The starting design was a nanobody directed at the HTH TetR-type domain-containing protein of Rhizobium. In the model, all three of its CDR loops rested against a helical face of the target.

Target sequence: MWLGKGRTRGFDRDVALEVAMQLFWRRGFVGTSVSDLCTAMGITSPSMYAAFGNKEALYQASLEHFSETRGLPIWLKVMEAKTARETVETLLNCTVNAYTDHNQPLGCMSTLAIVTQDESPKLAELVKAGRESTYQMLSEKFQAAVDSGEFRPDTDVASLARVYLTMLQGISIQARDGAPRDALLAMVTAMMAGWNAITQQGD

Starting nanobody sequence: QVQLVESGGALVQPGGSLRLSCAASGFSVRTAFVRWYRQAPGKEREWVAGMFGPIGLTSYEDSVKGRFTISRDDARNTVYLQMNSLKPEDTAVYYCNVLYFGEYWGQGTQVTVSS

This is the structural model for those sequences.
Amino acid sequence: MWLGKGRTRGFDRDVALEVAMQLFWRRGFVGTSVSDLCTAMGITSPSMYAAFGNKEALYQASLEHFSETRGLPIWLKVMEAKTARETVETLLNCTVNAYTDHNQPLGCMSTLAIVTQDESPKLAELVKAGRESTYQMLSEKFQAAVDSGEFRPDTDVASLARVYLTMLQGISIQARDGAPRDALLAMVTAMMAGWNAITQQGD
Amino acid sequence: QVQLVESGGALVQPGGSLRLSCAASGFSVRTAFVRWYRQAPGKEREWVAGMFGPIGLTSYEDSVKGRFTISRDDARNTVYLQMNSLKPEDTAVYYCNVLYFGEYWGQGTQVTVSS
């Protein structure tokens, strides 16, 4: 459209998206204005709308970009785990390492994304669904552990999935608040030392 | 156990459309990394499209971008590949693949694009 008419578009969409994502990651959906976004991205409001749509669409694209560039590497490593214990240990440790990296905003953008129905019904459902998918994956892995004999047949899989999801989400909150990486890694070690007691699998 | 069953392969004319289905069991497509691959006669199997279930992140091989769309139906636990503007070079056996604490393959479904 305005590309190829007179001057060429002077921005890289992926670079602009990374900038927008980091701003939303720090400030949230409501806390980030279109003016703030355009200033940070170094583009005009019409250019932002042409490339990304509205602020809602840009926030959704930012969450997708976050998941591709920050979330997916963690999940690929977690998916290599063979046992429920290894899955949880890998997930918790990878999460601590990824979200205490001071070269970017602290804590998981997806976990910390709180959007109310009044702010955006569409985004509220999107962020809720993202967190629910983590619950579902843990629940399915724990059920597979029952099926394989790693867990006892009477194991309360749903409750265990909630326990470890809660721990995972708490890591992001504490990382956002500046908890040191080593302190959070030590916490994961302490949690994993309690594996048998928490999961109620022998001693 | 993880199982994948593809369906929907057919003979179609160039420029036509076709929708492939991958019915999954043993996991939720919502929580897995589901992919489509294809293998043309005499060629190696190649990646076509993928979906990371938790957030619906999709990606496509360059030659199919804009023509193929991966989607899913969580209630039916099924992943789809909508193929539009089909070309003779799209002729292949199409395979559903999932990465979910291991890698699993479907049996494949034949797509033939020919006049």

Residues are numbered sequentially along each chain, not by an antibody scheme. Every structure and outcome here was computed, and none was measured.

In CDR1, the binder's Ser28 and Thr31 hydrogen-bonded to target Glu140, and Phe33 lay against target Leu76. In CDR2, Phe52 covered target Leu72 and Trp75, while Pro54, Ile55 and Leu57 met target Ser133, Ser67 and Glu68, respectively. In CDR3, Tyr100 also hydrogen-bonded to Glu140, and Phe101 nestled in a largely nonpolar patch of the target. Each trial altered the best design so far, called the template.

## Trial 1: Position 101

Following substitution of Phe101 to Val, the complex showed impaired predicted binding. The phenyl ring had lain among target Val78, Met79, Thr87, Met137 and Lys141. Valine is also hydrophobic but much shorter, so it probably could not span this patch. The variant could not be placed reliably, leaving its contacts unknown, and the template was kept.

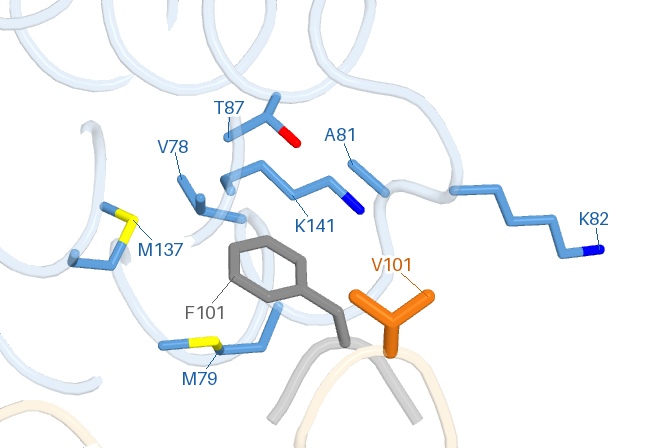
Phe101 to Val, laid onto the earlier design's pose near target Val78, Met79 and Met137, with the old side chain gray, the new one orange and target residues blue. Only one of the repeated predictions is pictured each time, with dashes for its possible hydrogen bonds; the text goes by what most predictions agree on, which may be fewer bonds.

## Trial 2: Positions 28, 54 and 100

A variant combining Ser28 to Gly, Pro54 to Asp and Tyr100 to Glu was built from the template. It was predicted to be the weaker binder and was set aside. Its pose was uncertain. Glycine removed a hydroxyl that had bonded to target Glu140, aspartate put a charge where proline had touched target Ser133, and glutamate replaced another partner of Glu140 with a like charge. Repulsion was plausible, but no single substitution could be blamed.

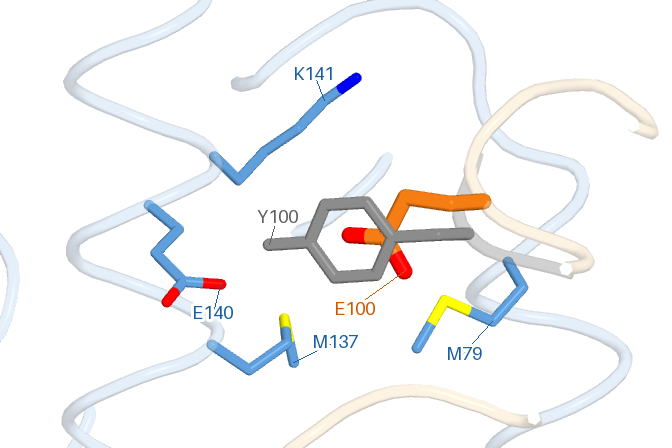
Tyr100 to Glu, laid onto the earlier design's pose beside target Met79, Met137, Glu140 and Lys141.

## Trial 3: Position 99

The Leu99 to Ile variant was predicted to be a far stronger binder than the template. In CDR3, leucine had only grazed target Leu76 and Met79. Isoleucine settled against both and reached Trp75 too, although the binder's Tyr100 lost its contact with Met79. The two side chains are isomers, so the gain probably came from shape, with branching nearer the backbone fitting this hydrophobic surface more closely. Ile99 was carried forward.

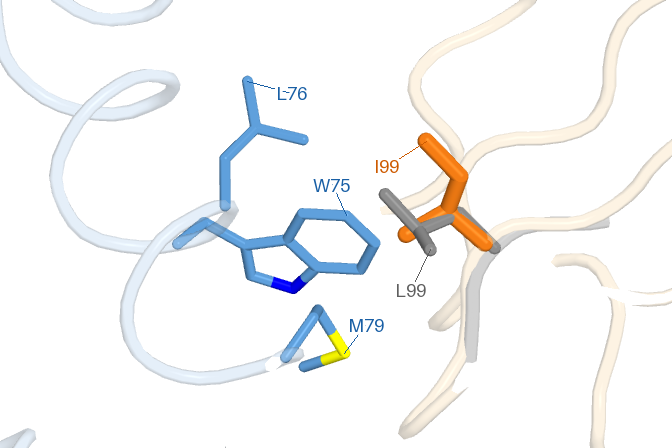
Leu99 to Ile, with target Trp75, Leu76 and Met79.

## Trial 4: Position 54

After Pro54 was changed to Ile, modelled binding was greatly impaired. In this template, proline made only light contact with target Trp75 and Ser133. Isoleucine pressed against Ser133, and target Ser67 traded the binder's Ile55 for Leu57. These contacts did not explain so large a loss. Proline restricts the backbone and may have held CDR2 in a useful shape. It stayed.

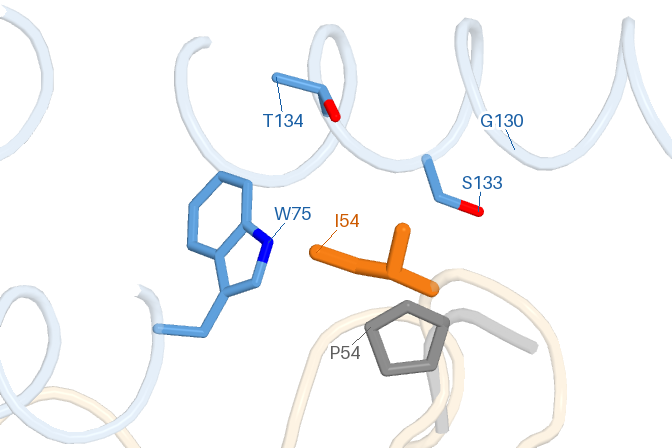
Pro54 to Ile, with target Trp75, Gly130, Ser133 and Thr134.

## Trial 5: Position 30

The Arg30 to Ser variant, made from the template, emerged as the stronger binder in the prediction. Arginine had brushed target Ala129 and Gln136 from CDR1, and serine brushed only Gln136. The added contacts lay elsewhere, as the binder's Tyr100 came to rest against target Trp75 and Met79. Removing a long, charged side chain that contributed little may have let the nanobody seat better. Ser30 joined the template.

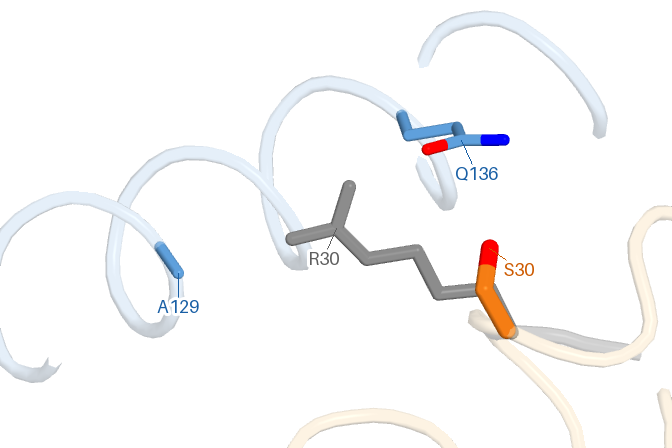
Arg30 to Ser, with target Ala129 and Gln136.

## Trial 6: Positions 28, 31 and 101

The variant with Ser28 to Asn, Thr31 to Asn and Phe101 to Gln was computed to bind far more weakly than the template. No dependable pose emerged. Both CDR1 substitutions replaced hydroxyls that had bonded to target Glu140, while glutamine offered a polar amide to the patch around target Val78, Met79 and Met137. That mismatch was a reasonable suspect, given the valine result, but it was not isolated. None was retained.

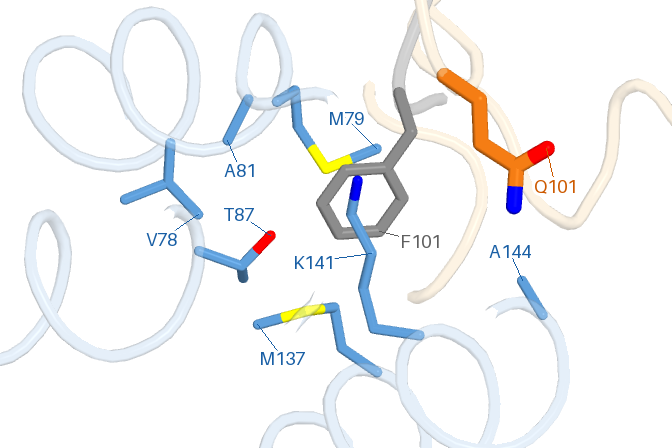
Phe101 to Gln, with target Val78, Met79, Thr87, Met137 and Lys141.

## Trial 7: Position 50

With Gly50 changed to Asp, predicted binding was essentially unchanged. This glycine, at the start of CDR2, had only skimmed target Trp2, and aspartate found no lasting partner. The position seemed peripheral enough to tolerate a charge without profiting from it. The template kept glycine.

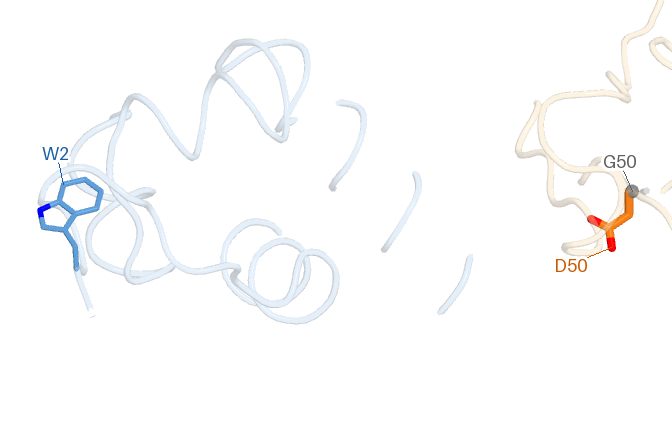
Gly50 to Asp, with target Trp2.

## Trial 8: Position 100

The Tyr100 to Arg variant was built next, and it was predicted to be much the weaker binder. Tyrosine had lain against target Trp75, Met79, Met137 and Glu140 while hydrogen-bonding to that glutamate. Arginine could in principle form a salt bridge there, but the model found no reliable arrangement for the complex. An opposite charge apparently could not replace a ring that suited the nonpolar neighbors as well. Tyr100 remained.

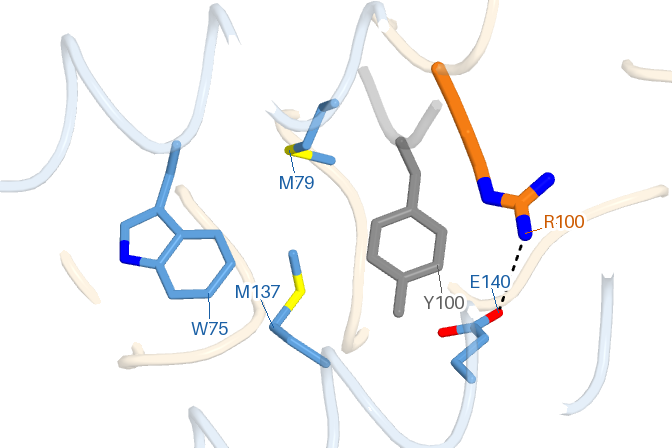
Tyr100 to Arg, with target Trp75, Met79, Met137 and Glu140.

## Trial 9: Position 31

The Thr31 to Met variant was a far weaker binder than the template in the model, and it was dropped. Threonine had touched target Gln136 and hydrogen-bonded to Glu140. Methionine spread across Ser133, Gln136, Met137 and Glu140 but gave up the hydrogen bond, and the binder's Tyr100 lost contact with target Trp75. The long side chain may have disturbed the neighboring fit. Touching more of the target did not ensure a better design.

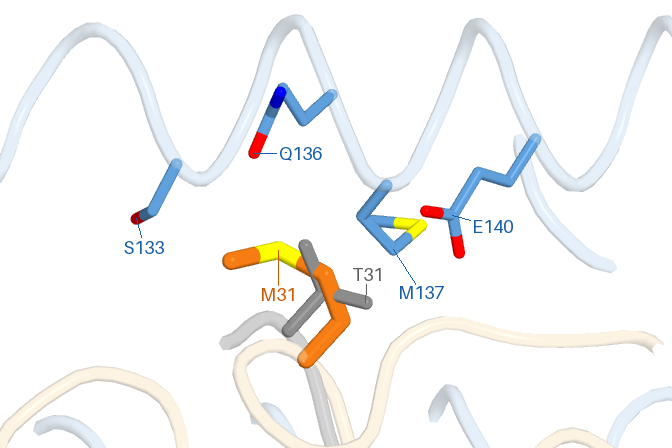
Thr31 to Met, with target Ser133, Gln136, Met137 and Glu140.

## Trial 10: Positions 52, 100 and 101

Following Phe52 to Val, Tyr100 to Phe and Phe101 to Trp, the complex showed severely impaired predicted binding. Its geometry was too uncertain to interpret. Valine removed the ring covering target Leu72 and Trp75, phenylalanine lacked the hydroxyl for target Glu140, and tryptophan brought extra bulk to the patch around target Val78. Any of these could have contributed, and the template stood.

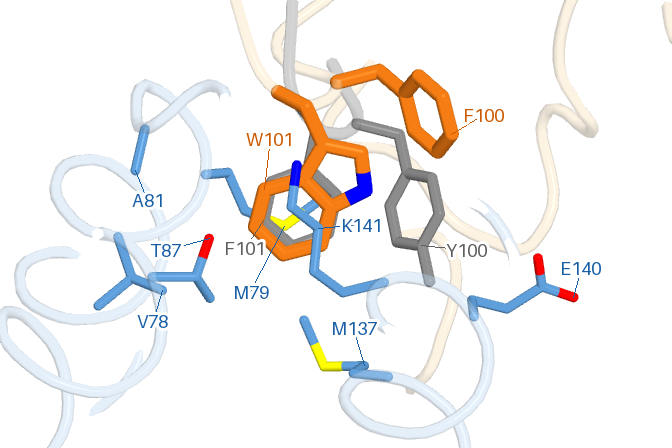
Phe101 to Trp and Tyr100 to Phe, with target Val78, Met79, Met137, Glu140 and Lys141.

## Trial 11: Positions 31, 33 and 55

A variant carrying Thr31 to Leu, Phe33 to Tyr and Ile55 to Phe was built from the template. Toward the target, it was predicted to be the stronger binder, and all three substitutions were carried forward.

The pose shifted. Ile55 had rested only on target Ser67, whereas the larger Phe55 reached Leu63, Glu64, Ser110, Leu126 and Gly130, a site whose leucines could suit a nonpolar ring. Beside it, the binder's Pro54 closed onto target Ala129, Gly130 and Ser133. Tyr33 lay against target Leu72 and Trp75, where phenylalanine had met Trp2 and Trp75. Leu31 contacted target Ser133, Gln136 and Glu140, and Tyr100 drew away from target Met79.

Like methionine, leucine gave up threonine's hydrogen bond, so that bond was dispensable, at least in this combination. Credit could not be divided among the substitutions from this trial.

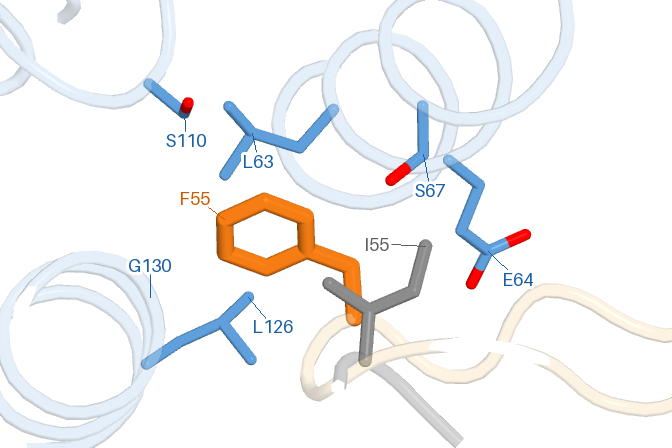
Ile55 to Phe, with target Leu63, Glu64, Ser67, Ser110, Leu126 and Gly130.

## Trial 12: Position 52

The Phe52 to Tyr variant was expected from the model to bind more weakly than the template. Both rings covered target Leu72 and Trp75, but the surroundings loosened. The binder's Tyr33 lost target Leu72, Pro54 lost Ala129, and Phe55 exchanged Ser110 for Ser67. The added hydroxyl gained no hydrogen bond to the target and may have nudged the loops out of place. Phe52 was kept.

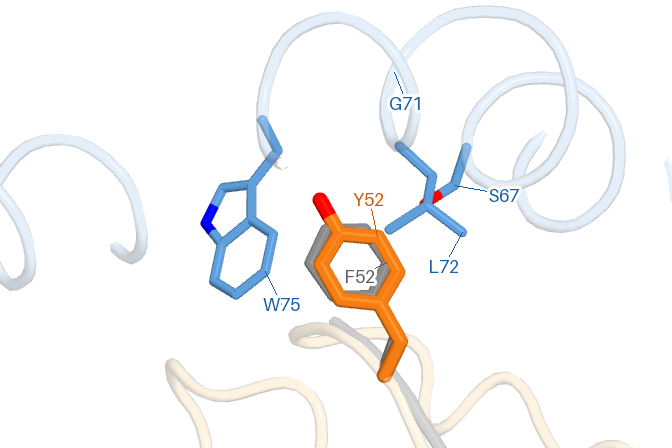
Phe52 to Tyr, with target Ser67, Gly71, Leu72 and Trp75.

## Trial 13: Position 28

Following Ser28 to Asn, the complex showed about the same computed binding. Serine had bonded to target Glu140 through both backbone and side chain, whereas asparagine only brushed Gln136 and Glu140. Those bonds therefore seemed to add little, perhaps because water competed for them. This also suggested that the other substitutions had caused the loss in trial 6, although the template differed then. Ser28 stayed.

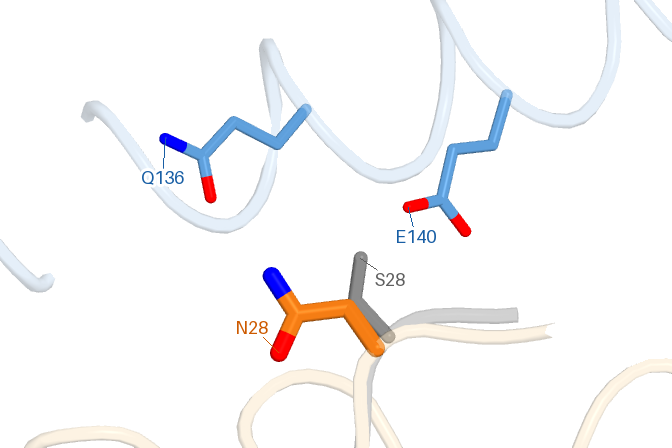
Ser28 to Asn, with target Gln136 and Glu140.

## Trial 14: Position 55

The Phe55 to Leu variant was derived from the template and predicted to be the weaker binder. Leucine kept target Glu64 and Leu126 but no longer reached Leu63, Ser110 or Gly130. The binder's Pro54 lost target Ala129 and Gly130, and Tyr100 lost Trp75. A new backbone hydrogen bond between binder Gly102 and target Met79 did not compensate. The site appeared to need the ring's breadth, which supported a role for Phe55 in trial 11. It was retained.

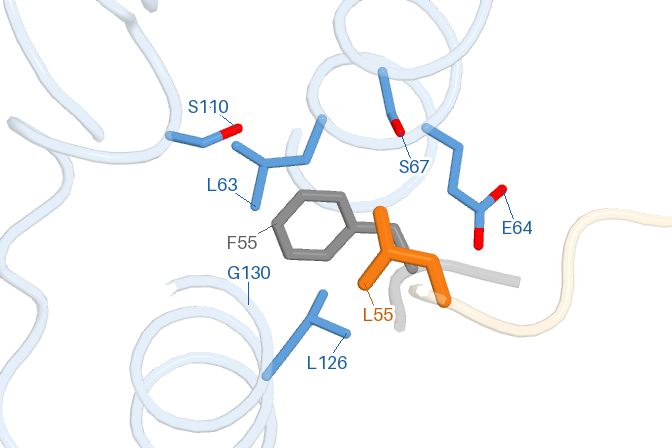
Phe55 to Leu, with target Leu63, Glu64, Ser110, Leu126 and Gly130.

## Trial 15: Position 54

The Pro54 to Asp variant was a weaker binder than the template by prediction, and it was not adopted. Proline had fitted against target Ala129, Gly130 and Ser133. Aspartate instead hydrogen-bonded to the backbone of Gly130, while the binder's Phe55 lost target Ser110 and Gly130, and Tyr33 lost Leu72. Since both nonpolar isoleucine and charged aspartate fared worse here, proline's compact, rigid shape was probably what mattered.

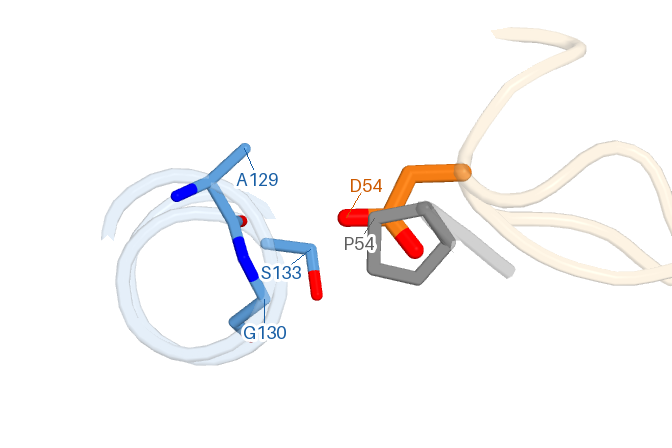
Pro54 to Asp, with target Ala129, Gly130 and Ser133.

## What the target favored

The best design was the template from trial 11, carrying Ser30, Leu31, Tyr33, Phe55 and Ile99. Its interface was modelled with confidence, and it was predicted to bind far better than the starting nanobody.

Final sequence: QVQLVESGGALVQPGGSLRLSCAASGFSVSLAYVRWYRQAPGKEREWVAGMFGPFGLTSYEDSVKGRFTISRDDARNTVYLQMNSLKPEDTAVYYCNVIYFGEYWGQGTQVTVSS

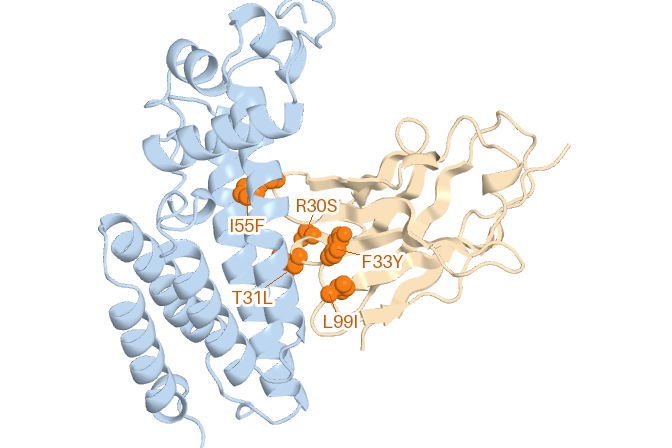
The whole final complex, with the target pale blue, the binder pale orange and the side chains that differ from the start as orange spheres.

The predictions favored closely fitted hydrophobic and aromatic side chains. In CDR3, that meant Ile99 against target Trp75, Leu76 and Met79, Tyr100 joining ring contact to a hydrogen bond with target Glu140, and Phe101 in the patch around target Val78 and Met137. In CDR2, it meant Phe52 over target Leu72 and Trp75, a rigid Pro54 beside target Gly130, and a broad Phe55 reaching target Leu63 and Leu126. In CDR1, small Ser30 was preferred to arginine, while Leu31 and Tyr33 were supported only as part of a combination. Positions 28 and 50 tolerated the single substitutions tried.

The predictions argued against smaller aliphatic side chains at 55 or 101, a charge at 100, a hydroxyl on the ring at 52, methionine at 31 and replacing the proline at 54. They gave no reason to seek an extra hydrogen bond at the expense of the surrounding fit.